# Nanobody substitutions against a Gnk2-homologous domain

The binder covered a mostly helical surface of a Gnk2-homologous domain-containing protein from Fagales, where exposed hydrophobic side chains lay among charged and polar ones.

Target sequence: MLNMQNVSEPTIFNQKTRELLSQLAKDASFTTKKYAAGELELGNSIKLYGLAQCTWDLSTIKCLQCLDDAIGQLPSCCDGKEGGRVVGGSCNIRYEIYPFVSA

Starting nanobody: QVQLQESGGGLVQAGGSLRLSCAASGNGHPFNAYGWYRQAPGKEREFVAGIIGRRTDYADSVKGRFTISRDNAKNTVYLQMNSLKPEDTAVYYCAAYRFLRSRIYWGQGTQVTVSS

Predicted complex (target, then binder):
């Protein structure tokens, strides 16, 4: 059973974080709003929540590039942490183990 | 060495159709996403259509007239252009993106000219 609050399983947590954010990067890039939010079950009634967003002027492929680059920076800022945010020049990603998207 | 080669451009009358192809060649891993961009003389390169998996997106100016598709077995992406207008005249560029590389690969372009 996966314990997402402890760094004893940071490899699995990081893997799930990249999975969620990569899916959101695809979703955000291929919408007019350039925005996607979603969640992923981690087990034991714990969820991972994610956000991917580009500025509206970024084309589909350039938005995908920006978000993918931001995801690639997670190991240096956020390895094994329960939440994090990476801000690029025209895009950003965020993840938390609690809901953080408000209307 | 990865190369993208566009083909299928040419001269066509308004209301006509063309199908562009972009073949990816070279010794590399498959691309995750493809796009078509175009550039008219004196203007910036603009997005036309993109595809990743089964998901597609189109610029408003071409929606309903152009269709992007891909053939994974041939590493080829297509742009079917119907109901062409003189404002569609441009050099059309294929773009390809591979995750974790942070680089967009571009083709050399193919000219599309729509006469009235």
């Amino acid at each position: 059973m996966l314990n997402m609050q402890n760094v004893s399983e940071p490899t699995i947590f990081n893997q799930k974080t990249r999975e969620l954010l990569s899916q959101l990067a695809k979703d955000a890039s291929f919408t007019t709003k350039k925005y996607a939010a979603g969640e992923l079950e981690l087990g034991n009634s714990i969820k991972l929540y994610g956000l991917a967003q580009c500025t509206w002027d970024l084309s589909t492929i350039k938005c995908l590039q920006c978000l993918d680059d931001a995801i690639g920076q997670l190991p240096s800022c956020c390895d094994g942490k329960e939440g994090g945010r990476v801000v690029g020049g025209s895009c950003n990603i965020r993840y938390e183990i609690y809901p953080f998207v408000s209307a | 060495q990865v190369q993208l080669q566009e083909s299928g451009g040419g001269l066509v009358q308004a209301g006509g159709s063309l199908r562009l192809s972009c073949a990816a060649s070279g010794n590399g891993h498959p691309f995750n996403a493809y796009g078509w961009y175009r550039q008219a003389p004196g203007k910036e390169r603009e997005f036309v259509a993109g595809i990743i998996g089964r998901r597609t997106d189109y610029a408003d100016s071409v929606k309903g007239r152009f269709t992007i598709s891909r053939d994974n077995a041939k590493n080829t992406v297509y742009l079917q252009m119907n109901s062409l207008k003189p404002e569609d005249t441009a050099v059309y560029y294929c773009a390809a993106y591979r995750f974790l590389r942070s680089r967009i690969y571009w083709g050399q372009g193919t000219q599309v000219t729509v006469s009235s």

Every structure and outcome here came from a prediction model, and none was measured. Numbering is sequential along each chain, not by an antibody scheme. Each candidate carried substitutions in the nanobody and was compared with the working design, the best so far.

## Candidate 1

Glycine 50 to valine and arginine 55 to isoleucine altered CDR2. Gly50 had grazed target Phe30, while Arg55 lay against that ring and formed a salt bridge with target Asp27.

Predicted affinity decreased sharply, and no reliable pose emerged. Lost charge pairing or crowding by the branched valine could have been responsible.

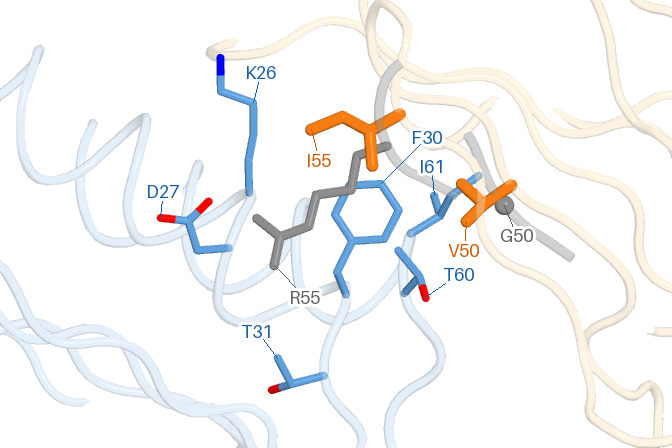
Glycine 50 to valine and arginine 55 to isoleucine near target Asp27 and Phe30, with old side chains gray, new ones orange and target residues blue. Here and below, any dashes link polar atoms that lie close in one sampled model; the discussion ignores those that don't recur across predictions.

## Candidate 2

Isoleucine 104 to glutamine changed a CDR3 residue that rested against target Ile61, Lys62 and Gln65.

The calculation strongly disfavored it and could not place the binder confidently. A polar amide probably made a poor cover for target Ile61.

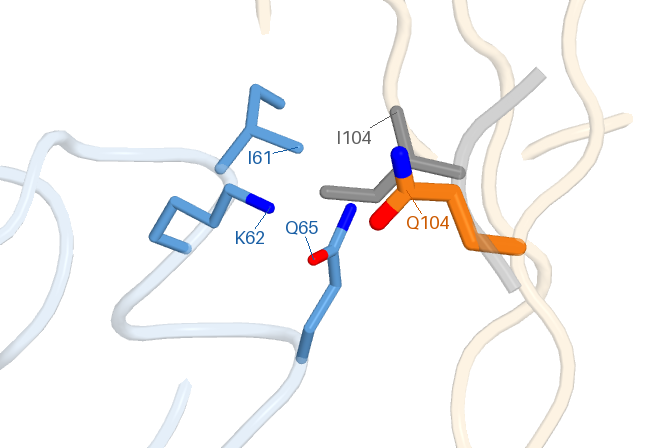
Isoleucine 104 to glutamine beside target Ile61, Lys62 and Gln65.

## Candidate 3

CDR3 received tyrosine 97 to tryptophan and phenylalanine 99 to leucine. Tyr97 had contacted target Leu64 and Gln65 and hydrogen-bonded to Asp68. Phe99 had touched target Lys26 and Leu64.

This was a far poorer predicted binder, with an uncertain pose. Tryptophan adds bulk and lacks tyrosine's hydroxyl, but neither change was isolated here.

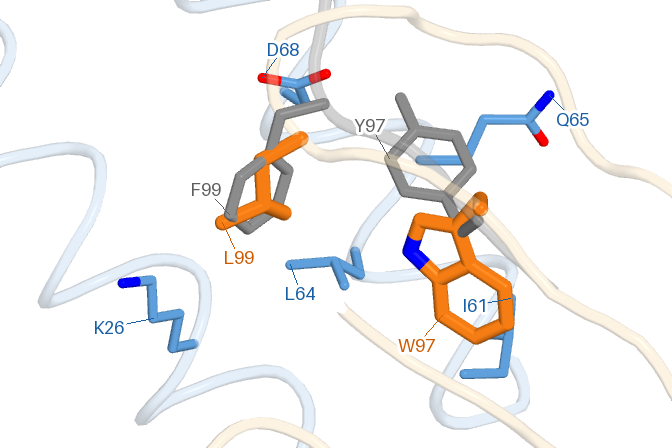
Tyrosine 97 to tryptophan and phenylalanine 99 to leucine, overlaid on the earlier pose near target Lys26, Leu64 and Asp68.

## Candidate 4

Isoleucine 52 to leucine came with threonine 56 to isoleucine, both in CDR2. Ile52 had sat against target Lys26 and Phe30, and Thr56 had only brushed Phe30.

Predicted affinity increased greatly, making this the working design. Leu52 kept both contacts and added target Leu64, while Ile56 stayed peripheral. Binder Arg55 shifted its packing from target Asp27 to Lys26 but retained the salt bridge. Leucine's later branch point may have helped it span the hydrophobic patch, although the substitutions were not separated.

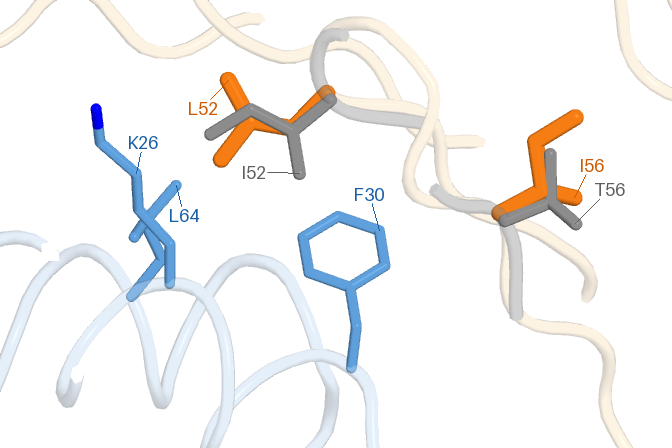
Isoleucine 52 to leucine and threonine 56 to isoleucine with target Lys26, Phe30 and Leu64.

## Candidate 5

Phenylalanine 99 to histidine accompanied arginine 103 to serine in CDR3. Phe99 now contacted target Lys26, Leu64 and Asp68, whereas Arg103 skimmed Gln65.

The predicted effect was strongly negative. His99 kept just a faint contact with target Asp68, Ser103 still skimmed Gln65, and binder Leu52 lost target Leu64. Reduced hydrophobic cover over that leucine was a plausible cause.

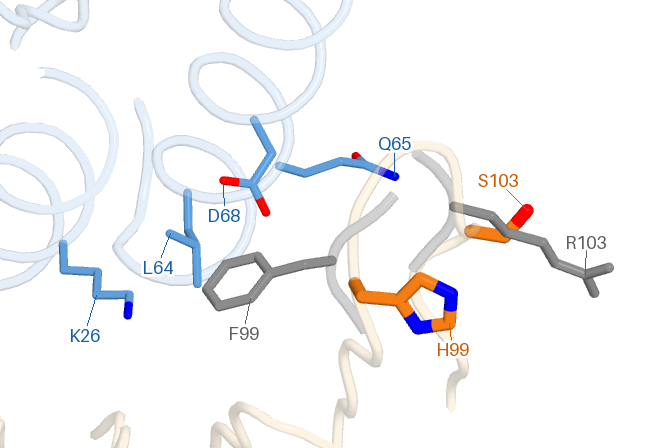
Phenylalanine 99 to histidine and arginine 103 to serine near target Leu64, Gln65 and Asp68.

## Candidate 6

Glycine 50 to alanine was paired with leucine 100 to valine. Gly50 had scarcely reached target Phe30, and the Leu100 backbone had hydrogen-bonded to target Asp68.

The calculation favored the pair, and both were carried forward. Ala50 nestled against target Phe30, Thr60 and Ile61, while Val100 made no lasting contact. A methyl group filling a small gap seemed the likelier explanation.

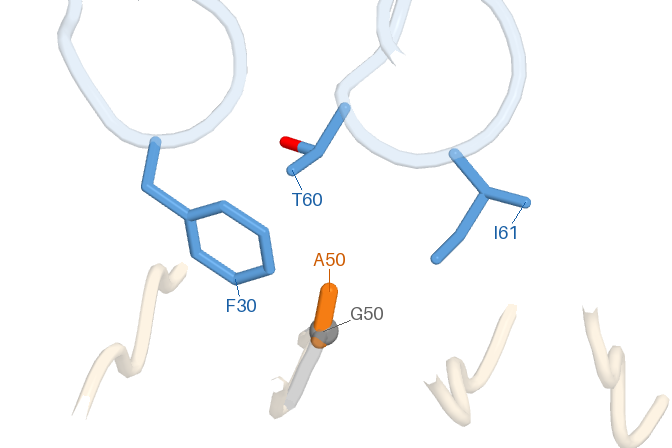
Glycine 50 to alanine among target Phe30, Thr60 and Ile61.

## Candidate 7

Isoleucine 56 to leucine changed a residue at the fringe of target Phe30.

Predicted affinity was essentially unchanged, so Ile56 stayed. Leu56 was equally marginal, suggesting that branching mattered little there.

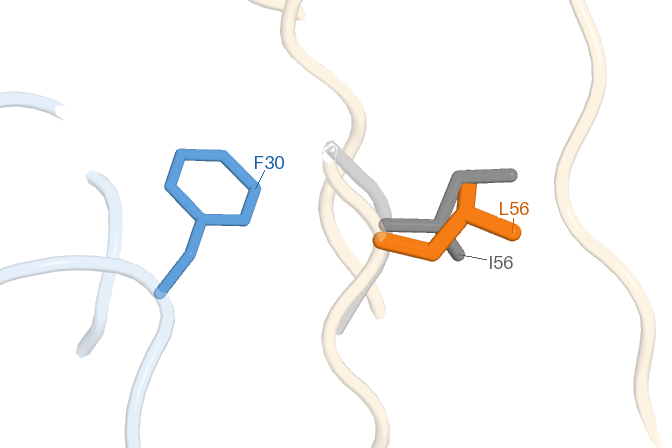
Isoleucine 56 to leucine near target Phe30.

## Candidate 8

Phenylalanine 99 to leucine, on its own, replaced the ring touching target Lys26, Leu64 and Asp68.

The result was a better predicted binder and became the working design. Leu99 gave up target Lys26 but kept the other contacts. Binder Arg101 gained contacts with target Asp68 and Asp69, including a backbone hydrogen bond to Asp68. The smaller hydrophobic side chain may have let CDR3 settle closer. In hindsight, tryptophan looked the likelier problem in candidate 3.

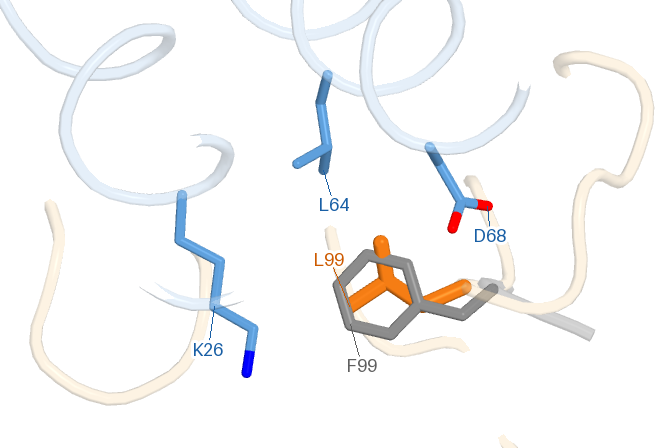
Phenylalanine 99 to leucine with target Lys26, Leu64 and Asp68.

## Candidate 9

Arginine 54 to glycine in CDR2 joined isoleucine 104 to leucine. Arg54 had no persistent partner, while Ile104 contacted target Ile61, Lys62 and Gln65.

Together they were expected to hurt binding. Gly54 also stayed clear of the target, and Leu104 lost target Gln65. Isoleucine's shape may have fitted better, though glycine could also have loosened CDR2.

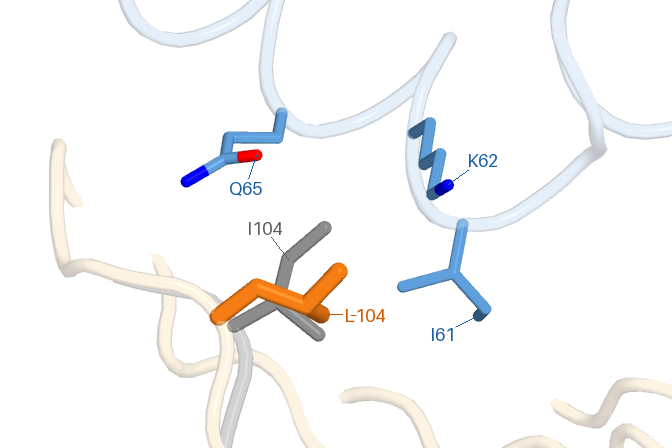
Isoleucine 104 to leucine beside target Ile61, Lys62 and Gln65.

## Candidate 10

Alanine 50 to glycine was combined with tyrosine 97 to leucine. Ala50 had touched target Phe30, Thr60 and Ile61. Tyr97 had lain along target Leu64 and Gln65, hydrogen-bonding to Asp68.

Predicted affinity decreased. Gly50 merely grazed target Phe30, and Leu97 exchanged target Asp68 for Ile61. Binder Val100 and Ser102 gained hydrogen bonds to target Asp68, but binder Arg101 lost its own. Binder Tyr37 lost its bond to the target Ile61 backbone, and binder Leu52 left target Leu64. The new bonds apparently did not offset these losses.

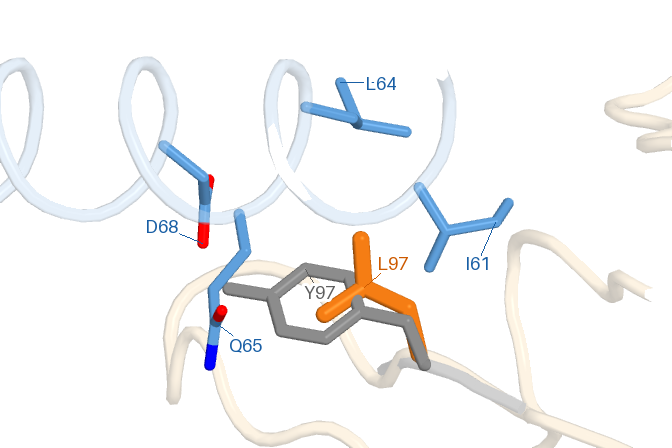
Tyrosine 97 to leucine near target Ile61, Leu64, Gln65 and Asp68.

## Candidate 11

Histidine 29 to serine altered a CDR1 residue with no stable target contact.

The predicted effect was neutral, and His29 was retained. The serine also stayed off the interface, which probably explained the indifference.

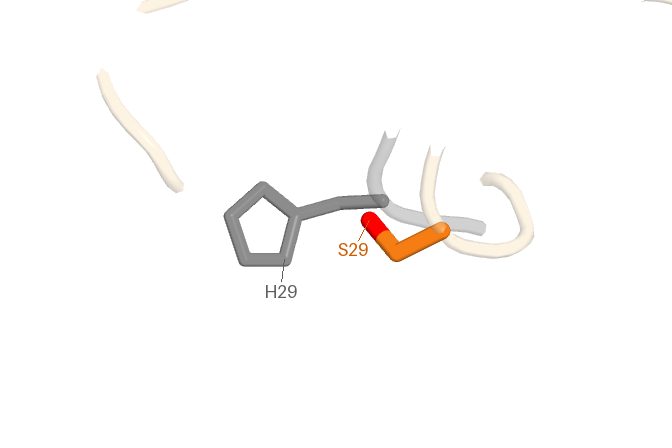
Histidine 29 to serine, with no target residue close enough to draw.

## Candidate 12

Alanine 50 to glycine and isoleucine 104 to leucine changed two neighbors of target Ile61. Ala50 had also touched target Phe30 and Thr60, and Ile104 had reached target Lys62 and Gln65.

The combination was heavily disfavored by the calculation. Gly50 made only glancing contacts, and Leu104 kept only target Lys62. Binder Tyr37 lost its bond to the target Ile61 backbone, while binder Arg101 lost packing with target Asp68 and a bond to the Gly72 backbone. Uncovering target Ile61 at two points probably loosened the wider interface.

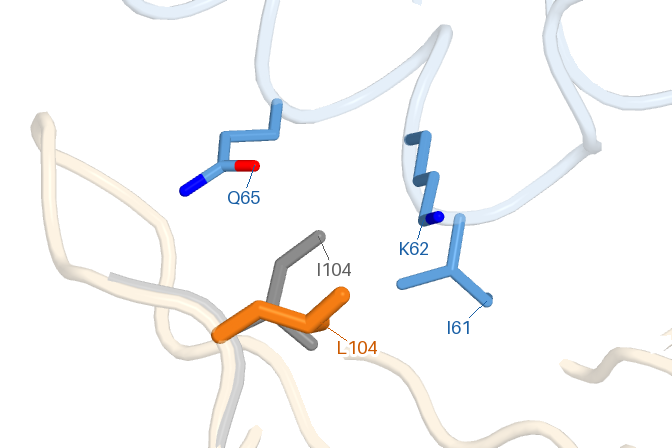
Isoleucine 104 to leucine with target Ile61, Lys62 and Gln65.

## Candidate 13

Tyrosine 97 to arginine came with leucine 99 to phenylalanine. Both old residues had contacted target Leu64 and Asp68, with Tyr97 also touching Gln65 and supplying a hydrogen bond to Asp68.

Predicted affinity fell steeply, leaving no dependable pose. Phe99 had been compatible with earlier poses, so suspicion fell mainly on arginine, whose charge might pair with aspartate but suits a leucine surface poorly.

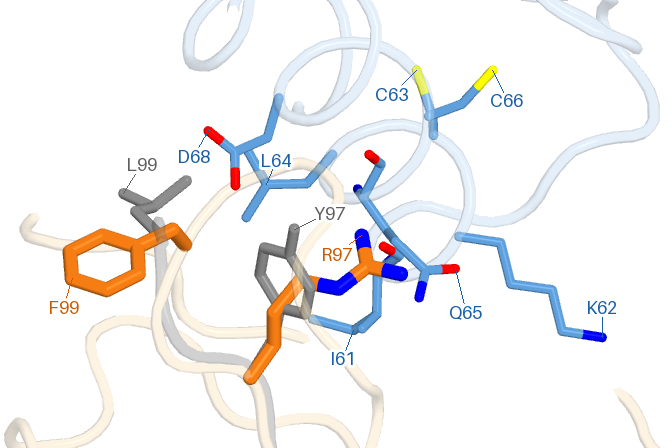
Tyrosine 97 to arginine and leucine 99 to phenylalanine, overlaid on the earlier pose near target Leu64, Gln65 and Asp68.

## Candidate 14

This candidate carried aspartate 57 to proline in CDR2 and serine 102 to valine in CDR3. Asp57 had touched target Phe30, formed a salt bridge with Lys34 and hydrogen-bonded to Thr60. The Ser102 backbone had bonded to target Gln65.

The pair was expected to hurt binding severely, and the pose was unresolved. Proline cannot reproduce the carboxylate's interactions, and either substitution might have distorted the backbone.

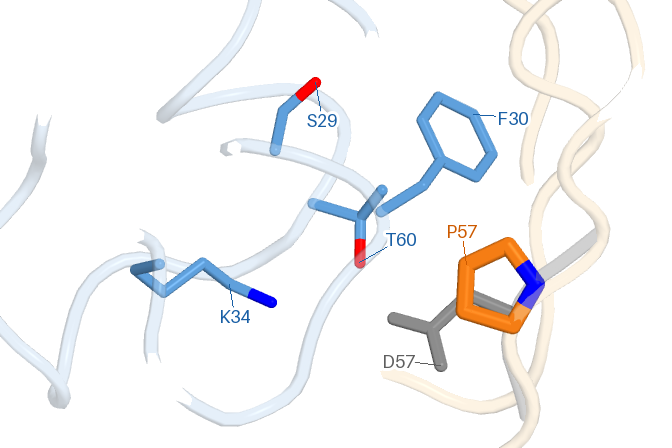
Aspartate 57 to proline, overlaid on the earlier pose near target Phe30, Lys34 and Thr60.

## Candidate 15

Tyrosine 34 to methionine in CDR1 accompanied isoleucine 51 to aspartate in CDR2. The old residues had lightly touched target Ile61 and Phe30, respectively.

A much poorer predicted binder resulted, without a trustworthy pose. Such faint contacts did not explain the loss. This isoleucine usually faces a nanobody's core, where a charge could disturb the fold.

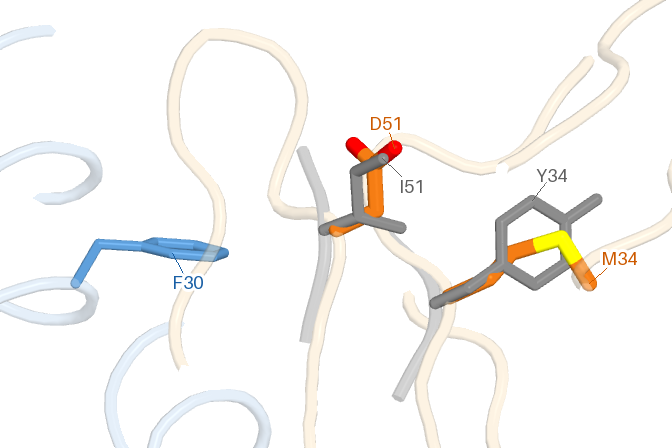
Tyrosine 34 to methionine and isoleucine 51 to aspartate, overlaid on the earlier pose with target Phe30.

## Candidate 16

Valine 100 to proline and arginine 101 to isoleucine changed adjacent CDR3 residues. Val100 had brushed target Asp68. Arg101 had formed a salt bridge with target Asp69 and hydrogen bonds to Asp68 and the Gly72 backbone.

The calculation weighed heavily against the pair. Pro100 rested on target Asp68, and Ile101 moved to target Leu64 and Gln65, keeping the backbone bond to Asp68. Binder Tyr97 gained target Ile61, but binder Ala50 lost it, Tyr37 lost its bond to that residue, and Leu52 left target Leu64. Removing the positive charge, stiffening the loop, or both probably shifted the fit.

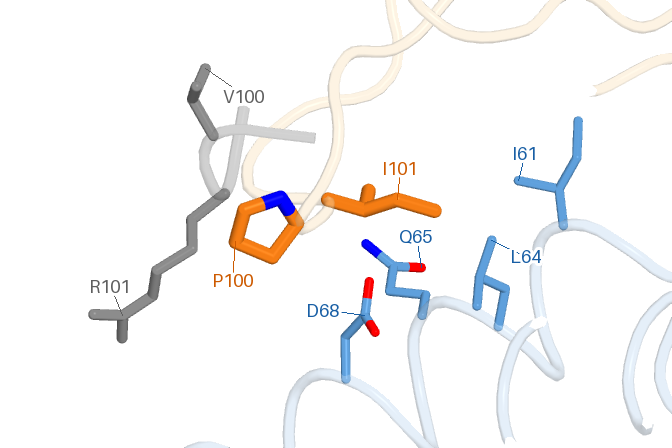
Valine 100 to proline and arginine 101 to isoleucine near target Leu64, Gln65 and Asp68, with the old binder overlaid on the new pose.

## The final design

Candidate 8 was the best overall, with a confidently modelled interface and far higher predicted affinity than the start. It carried the new residues Ala50, Leu52, Ile56, Leu99 and Val100.

Final nanobody: QVQLQESGGGLVQAGGSLRLSCAASGNGHPFNAYGWYRQAPGKEREFVAAILGRRIDYADSVKGRFTISRDNAKNTVYLQMNSLKPEDTAVYYCAAYRLVRSRIYWGQGTQVTVSS

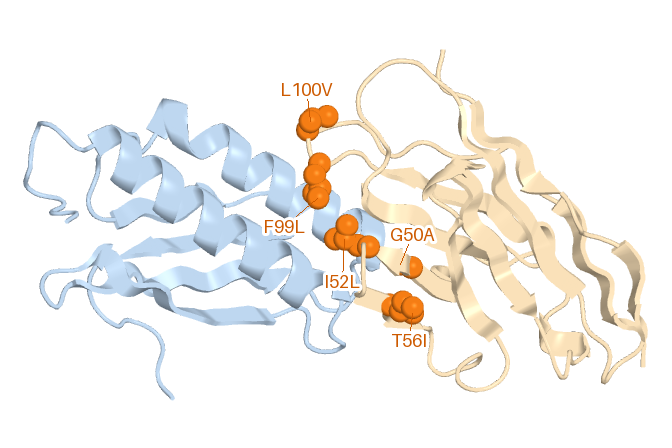
The final complex, with the target pale blue, the binder pale orange and side chains differing from the start as orange spheres.

## What the predictions favor

The predictions favored closely fitted hydrophobic cover over target Phe30, Ile61 and Leu64. On the binder, that meant a small alanine at 50, leucines at 52 and 99, and isoleucine at 104. Tyr97 combined such cover with a hydrogen bond to target Asp68. Framework Tyr37 and Phe47, never varied, lay over target Ser59 to Ile61.

Around this patch, the favored design matched charges: binder Arg55 with target Asp27, binder Asp57 with target Lys34, and binder Arg101 with target Asp69. Binder positions 29 and 56 tolerated the swaps tried.

The calculations argued against polar residues at binder positions 99 and 104, replacing Tyr97, returning to glycine at 50, removing the salt bridges, and placing a charge at 51. Most of this evidence came from paired substitutions. Among the gains and losses, only the preferences for leucine over phenylalanine at 99 and isoleucine over glutamine at 104 were isolated.